# Point mutations in a minibinder against a bacterial DUF4406 domain-containing protein

Target, a bacterial DUF4406 domain-containing protein: MNRVALKNLETLKRDGRWYLAGPMSGYPDFNRPAFHEAAARLRAQGLIVVNPAEIRGDEDCEWDDWMRAALHCLLGCHAVVFLPGWEFSRGAQLEYMVATGLEMPVFEYRDGEITPLVVQTARRSGGIR

Starting minibinder: PIVTRAEAREAFRQEVLRVIEETSKLSGGDDERVFLRELMRLFSLFNAYRARFDAGETKFDVNF

Folding the sequences together gives this model.
């Protein structure tokens, strides 16, 4: 699939691979229930979802081994969806930095819905003279 | 090399892949530290390059 051809949301939802990012360390069961729930709901909407919580590793896998596998998967995707709490996760922050660096579309997830992540960088214009 | 924004972005992607592959070969206790250090170095460099593209430069020398 040609990444340049995925220019609008409808095309991205139909043809794109969507990577899930979110906190894992410090959560019960590494937050797998949240990842699996989001994956199921987004897949039910027709999205092609890459869920890193489905990556298999041995029990002695270190954090950086997980992170390397996860980033490798992310690099093969067209968009990233961030689960609640990602802002405080070292791994998810790293995924955010790589995804935004690659200018991949980034979204947040809430209750089966995805919305673009918006960075508020400007003061309000107008009304002040 | 002298590259455009899109070429610099692809070079950054390839460098992230290289760091993943090279640090997967390390042994001993420093694997995570080297992995993070190299990724942060790439990100810092690319942020600086991206700022130049955002300021209107269309091609310049990019090295990772």
């Amino acid at each position: 699939m040609n990444r340049v051809a995925l220019k609008n949301l409808e095309t991205l939802k139909r043809d794109g691979r969507w990577y899930l990012a979110g906190p894992m360390s410090g959560y019960p069961d590494f937050n797998r229930p949240a990842f699996h729930e989001a994956a199921a709901r987004l897949r039910a909407q027709g999205l092609i979802v890459v869920n890193p919580a489905e990556i298999r590793g041995d029990e002695d896998c270190e954090w950086d081994d997980w992170m390397r596998a996860a980033l490798h998967c992310l690099l093969g995707c067209h968009a990233v969806v961030f689960l609640p709490g990602w802002e405080f996760s070292r791994g998810a922050q790293l995924e955010y930095m790589v995804a935004t660096g690659l200018e991949m579309p980034v979204f947040e997830y809430r209750d089966g819905e995805i919305t673009p992540l918006v960075v508020q960088t400007a003061r309000r214009s107008g009304g002040i003279r | 090399p002298i590259v455009t924004r899109a070429e610099a972005r692809e070079a950054f992607r390839q460098e992230v892949l290289r760091v993943i592959e090279e640090t997967s070969k390390l042994s001993g206790g420093d694997d995570e530290r080297v992995f993070l250090r190299e990724l942060m170095r790439l990100f810092s460099l690319f942020n600086a390059y991206r700022a130049r593209f955002d300021a209107g430069e269309t091609k310049f020398d990019v090295n990772f």

No experiment stands behind these structures or binding outcomes; all are computed predictions.

## Round 1: I to R at position 20

The starting design is the first template, the best design so far. Its I20, in helix 1, rests against target R68 and L71. Arginine here is predicted to hurt binding severely. The variant cannot be placed reliably, plausibly because a positive charge replaces a hydrophobic contact beside target R68.

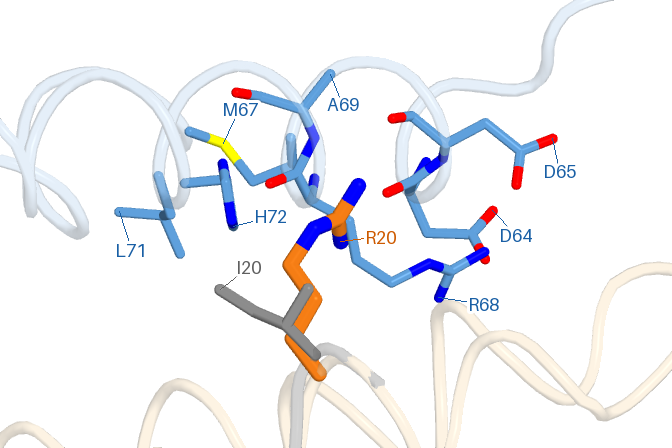
I to R at position 20, overlaid on the template's pose, with the old side chain gray, the new one orange and target residues, including R68 and L71, blue. Each close-up shows one of several predicted models, with close polar atoms joined by dashes; the description keeps to bonds found in a majority of the models.

## Round 2: E to Y at position 32

Binder E32, in helix 2, lies against target W63 and the like-charged D64, and forms a salt bridge with target R90. Modelled in the complex, the tyrosine variant seems a much weaker binder. Y32 keeps only the D64 contact. Binder D31 gains a salt bridge to target R68, which apparently cannot offset the losses.

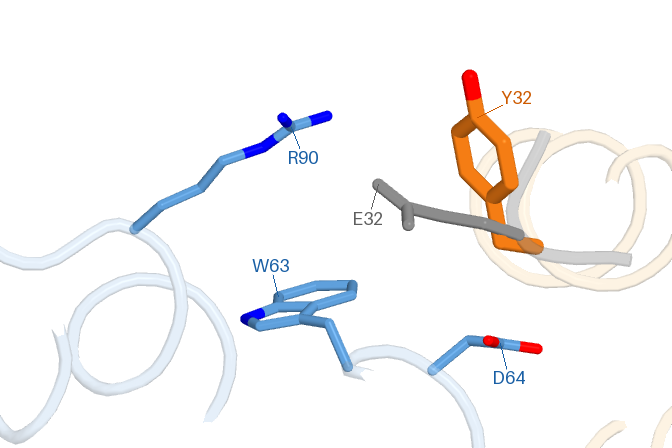
E to Y at position 32, with target W63, D64 and R90.

## Round 3: R to L at position 13

Binder R13, in helix 1, hydrogen-bonds to the backbone of target L75 and touches target L102. With leucine, predicted binding is greatly weakened relative to the template. L13 touches both residues, but its side chain cannot donate a hydrogen bond, which is the likely cost.

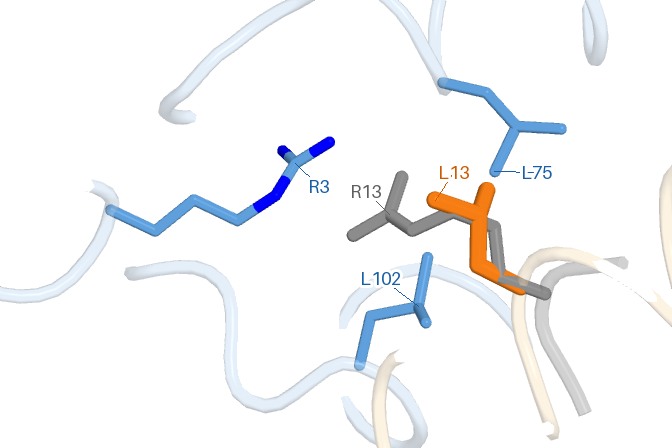
R to L at position 13, with target L75 and L102.

## Round 4: R to K at position 33

Binder R33, in helix 2, makes no lasting contact with the target. After this mutation, the target is expected to be bound about as well as by the template. K33 also stays unengaged and preserves the charge, so presumably little changes. The template keeps R33.

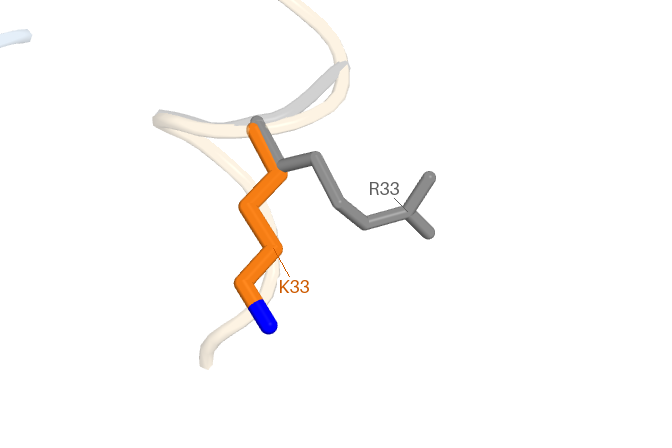
R to K at position 33, with no target residue near enough to draw.

## Round 5: I to S at position 20

Serine replaces the binder isoleucine that sits against target R68 and L71. The mutation is computed to hurt binding badly. S20 only grazes R68, the pose shifts, and binder R9 and R13 lose their packing against target E103 and L102, respectively. Serine is probably too small and polar to seat the helix.

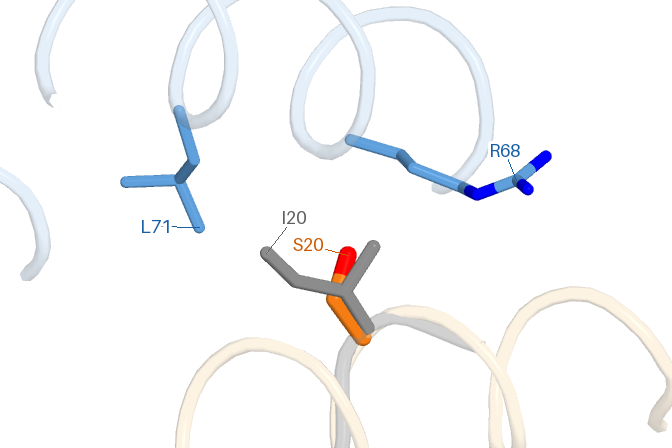
I to S at position 20, with the template overlaid on the new pose beside target R68 and L71.

## Round 6: R to D at position 13

Aspartate reverses the charge of binder R13, which reaches target L102 and the L75 backbone. In the model, this variant appears a far weaker binder. No dependable pose emerges. A short, acidic side chain presumably cannot replace arginine as a donor to the backbone.

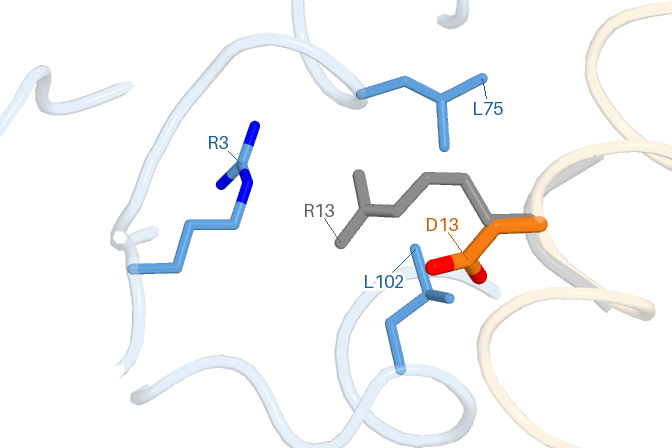
R to D at position 13, overlaid on the template's pose, with target L75 and L102.

## Round 7: T to Y at position 23

Binder T23, in helix 1, hydrogen-bonds to target R68. The prediction for tyrosine is binding far below the template's. The variant's placement is uncertain, but the large ring may be unable to reproduce threonine's close polar contact.

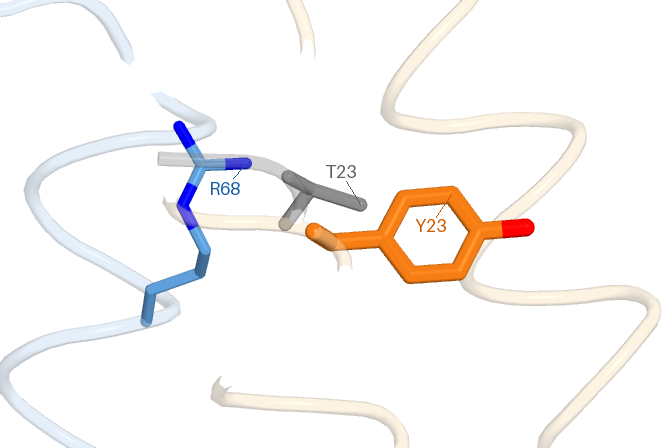
T to Y at position 23, with target R68.

## Round 8: E to I at position 32

Isoleucine replaces the binder glutamate that touches target W63 and D64 and pairs with target R90. The target is then expected to be bound far worse than by the template. The model settles on no trustworthy arrangement. As with tyrosine, losing the charge that pairs with R90 is a likely cause.

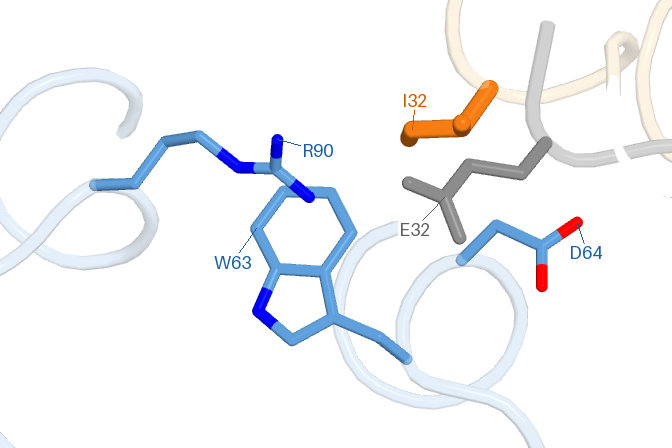
E to I at position 32, with target W63, D64 and R90.

## Round 9: R to V at position 13

Valine takes the place of binder R13, the partner of target L102 and the L75 backbone. It is predicted to impair binding sharply. V13 touches only L102, while binder R50 gains packing against target G101 and binder R9 loses it against target E103. All three replacements remove arginine's hydrogen-bond donors, suggesting a shared cause.

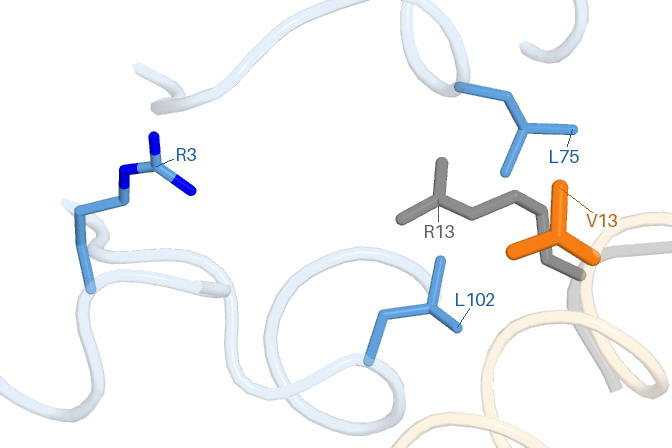
R to V at position 13, with target L75 and L102.

## Round 10: M to L at position 40

Binder M40, in helix 2, leans on target M97. The modelled leucine variant seems about equal to the template as a binder. L40 makes the same contact, so either hydrophobic side chain appears to serve. The template keeps M40.

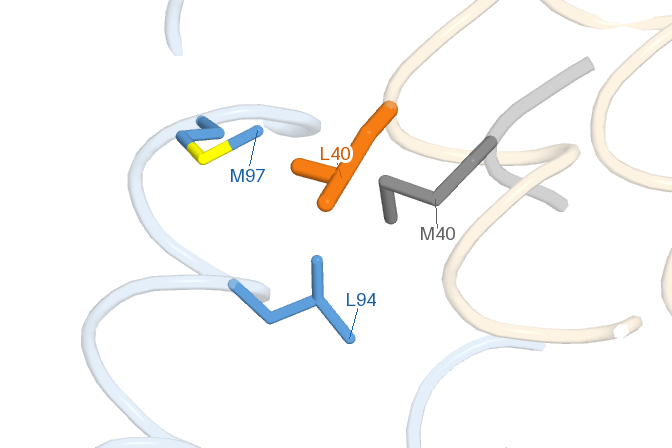
M to L at position 40, with target L94 and M97.

## Round 11: D to R at position 31

Binder D31, in helix 2, sits near target D64, which is also negative. With arginine, predicted binding is greatly improved relative to the template. R31 forms salt bridges with target D64 and D65. Turning repulsion into attraction apparently outweighs the nearby positive charge of target R68. This variant becomes the template.

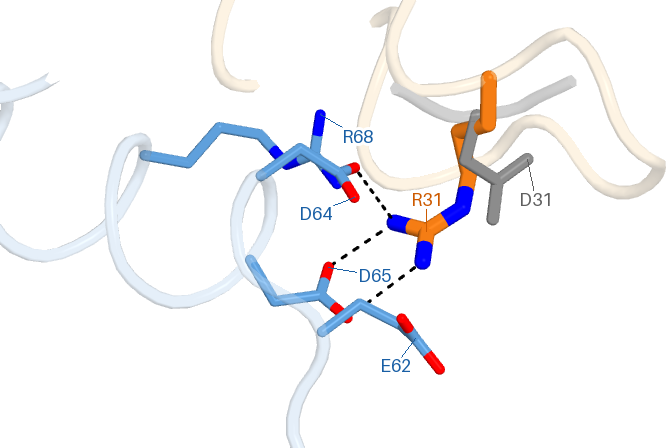
D to R at position 31, with target D64, D65 and R68.

## Round 12: R to N at position 31

Binder R31 pairs with target D64 and D65, close to target R68. Following mutation to asparagine, the target is expected to be bound worse than by the template. N31 merely brushes D64 and R68. The lost salt bridges probably count for more than a new contact between binder F43 and target V98.

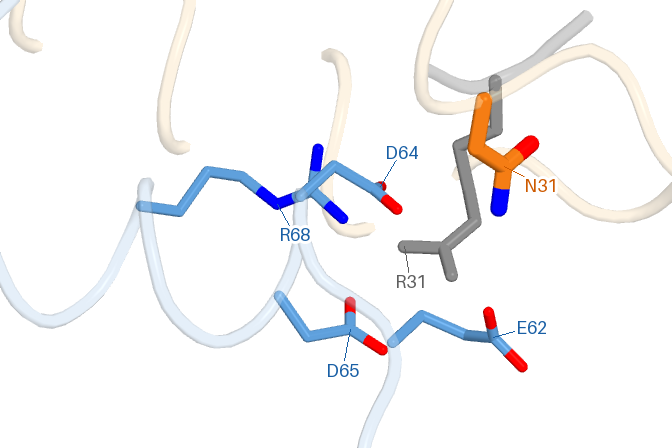
R to N at position 31, with target D64, D65 and R68.

## Round 13: R to K at position 31

Lysine replaces the binder arginine that bridges target D64 and D65. It is computed to neither help nor hurt binding appreciably. K31 keeps both salt bridges and, despite the like charge, adds packing and a backbone hydrogen bond with target R68. Positive charge seems to matter more than shape here. The template keeps R31.

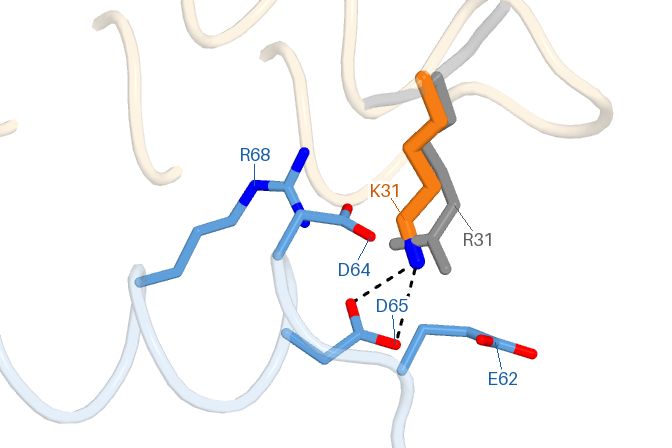
R to K at position 31, with target D64, D65 and R68.

## Round 14: V to Q at position 16

Binder V16, in helix 1, contacts target L75. As modelled, the glutamine variant looks a much poorer binder. It has no reliable pose to inspect, but a longer, polar side chain may suit this hydrophobic spot badly.

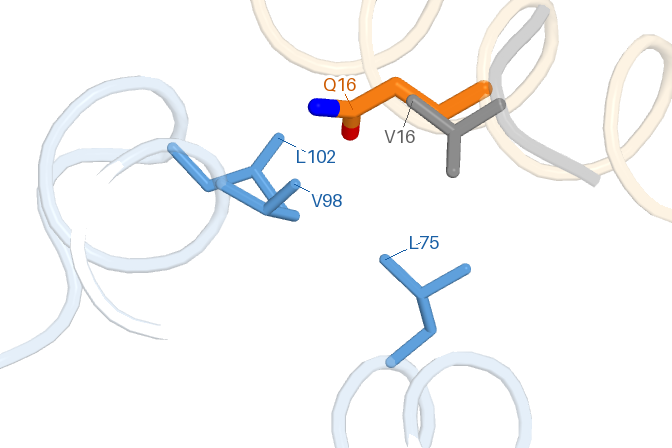
V to Q at position 16, overlaid on the template's pose, with target L75, V98 and L102.

## Round 15: L to R at position 36

Binder L36, in helix 2, lies against target W63. The computed verdict on arginine is weakened binding relative to the template. R36 still touches W63 but approaches target R90, and repulsion there is the likely penalty. Binder F35 gains contact with target W63, while binder V16 parts from target L75.

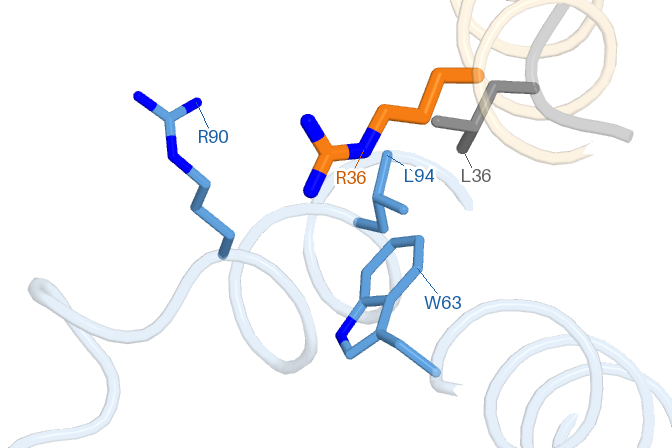
L to R at position 36, with target W63, R90 and L94.

## Round 16: T to Y at position 23

This mutation recurs in the template carrying R31, where binder T23 still hydrogen-bonds to target R68. The target is again predicted to be bound far worse than by the template. Y23 finds no stable partner. Binder R31 gains packing against target D64, but binder V16 and F35 lose target L75 and M67, respectively. Tyrosine seems to both forfeit the hydrogen bond and disturb packing elsewhere.

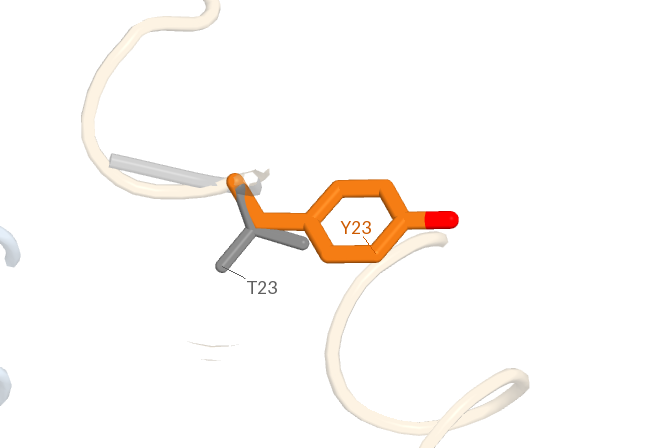
T to Y at position 23, with the template overlaid on the new pose and no target residue near enough to draw.

## Round 17: F to Q at position 46

Binder F46, in helix 2, rests on target G101. Glutamine is predicted to help binding. Q46 keeps that contact and adds a hydrogen bond to the G101 backbone, which glycine's lack of a side chain probably leaves accessible. Other shifts may contribute: binder F12 gains target V98 and binder F43 gains target L94 and V98, although binder V16 loses target L75. The mutation is carried forward.

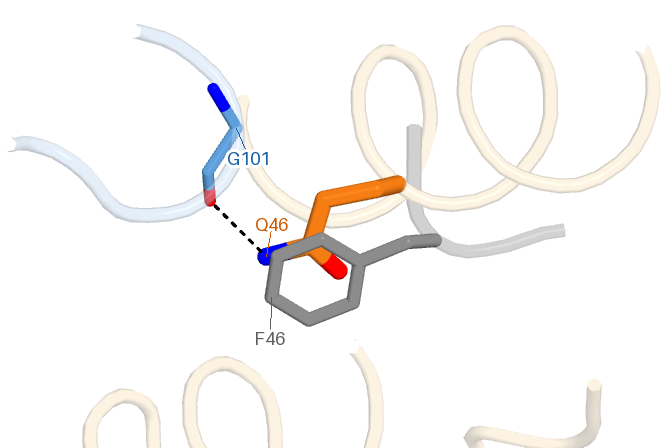
F to Q at position 46, with target G101.

## The resulting design

The best design of the series combines D to R at position 31 with F to Q at position 46, and is predicted to bind far better than the start.

Final sequence: PIVTRAEAREAFRQEVLRVIEETSKLSGGDRERVFLRELMRLFSLQNAYRARFDAGETKFDVNF

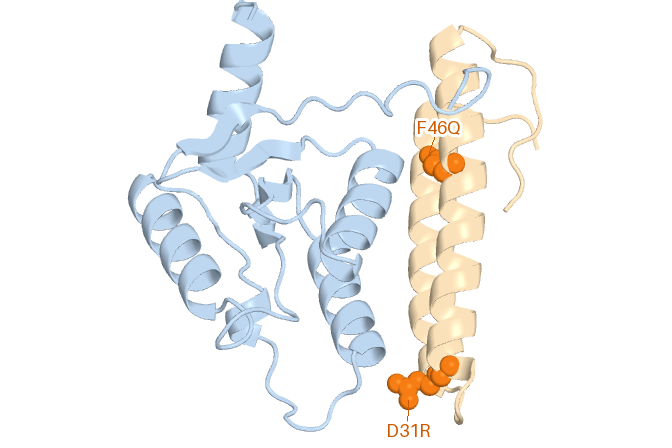
The whole final complex, with the target pale blue, the binder pale orange and the mutated side chains, R31 and Q46, as orange spheres.

## What the target asks of a binder

The predictions favor hydrophobic side chains along the target's helices. Binder F12, L17 and I20 cover target V98, L102, L75 and L71, while binder F35, L36, M40 and F43 cover target W63, M67, L94 and M97. Leucine serves about as well at position 40. Valine is preferred to glutamine at 16, although the final model shows no V16 contact to explain this.

Around that core, the predictions favor matched polar partners: arginine or lysine at 31 for target D64 and D65, glutamate at 32 for target R90, threonine at 23 for target R68, and hydrogen-bond donors, R13 and Q46, for the target backbone at L75 and G101. Binder R5, R9 and R50 pair with target E103, though no round tests them.

The predictions disfavor like charges at 31 facing target D64 or at 36 facing target R90, charged or small polar residues at 20, a bulky ring at 23, and trading the polar partnerships of binder R13 or E32 for hydrophobic bulk.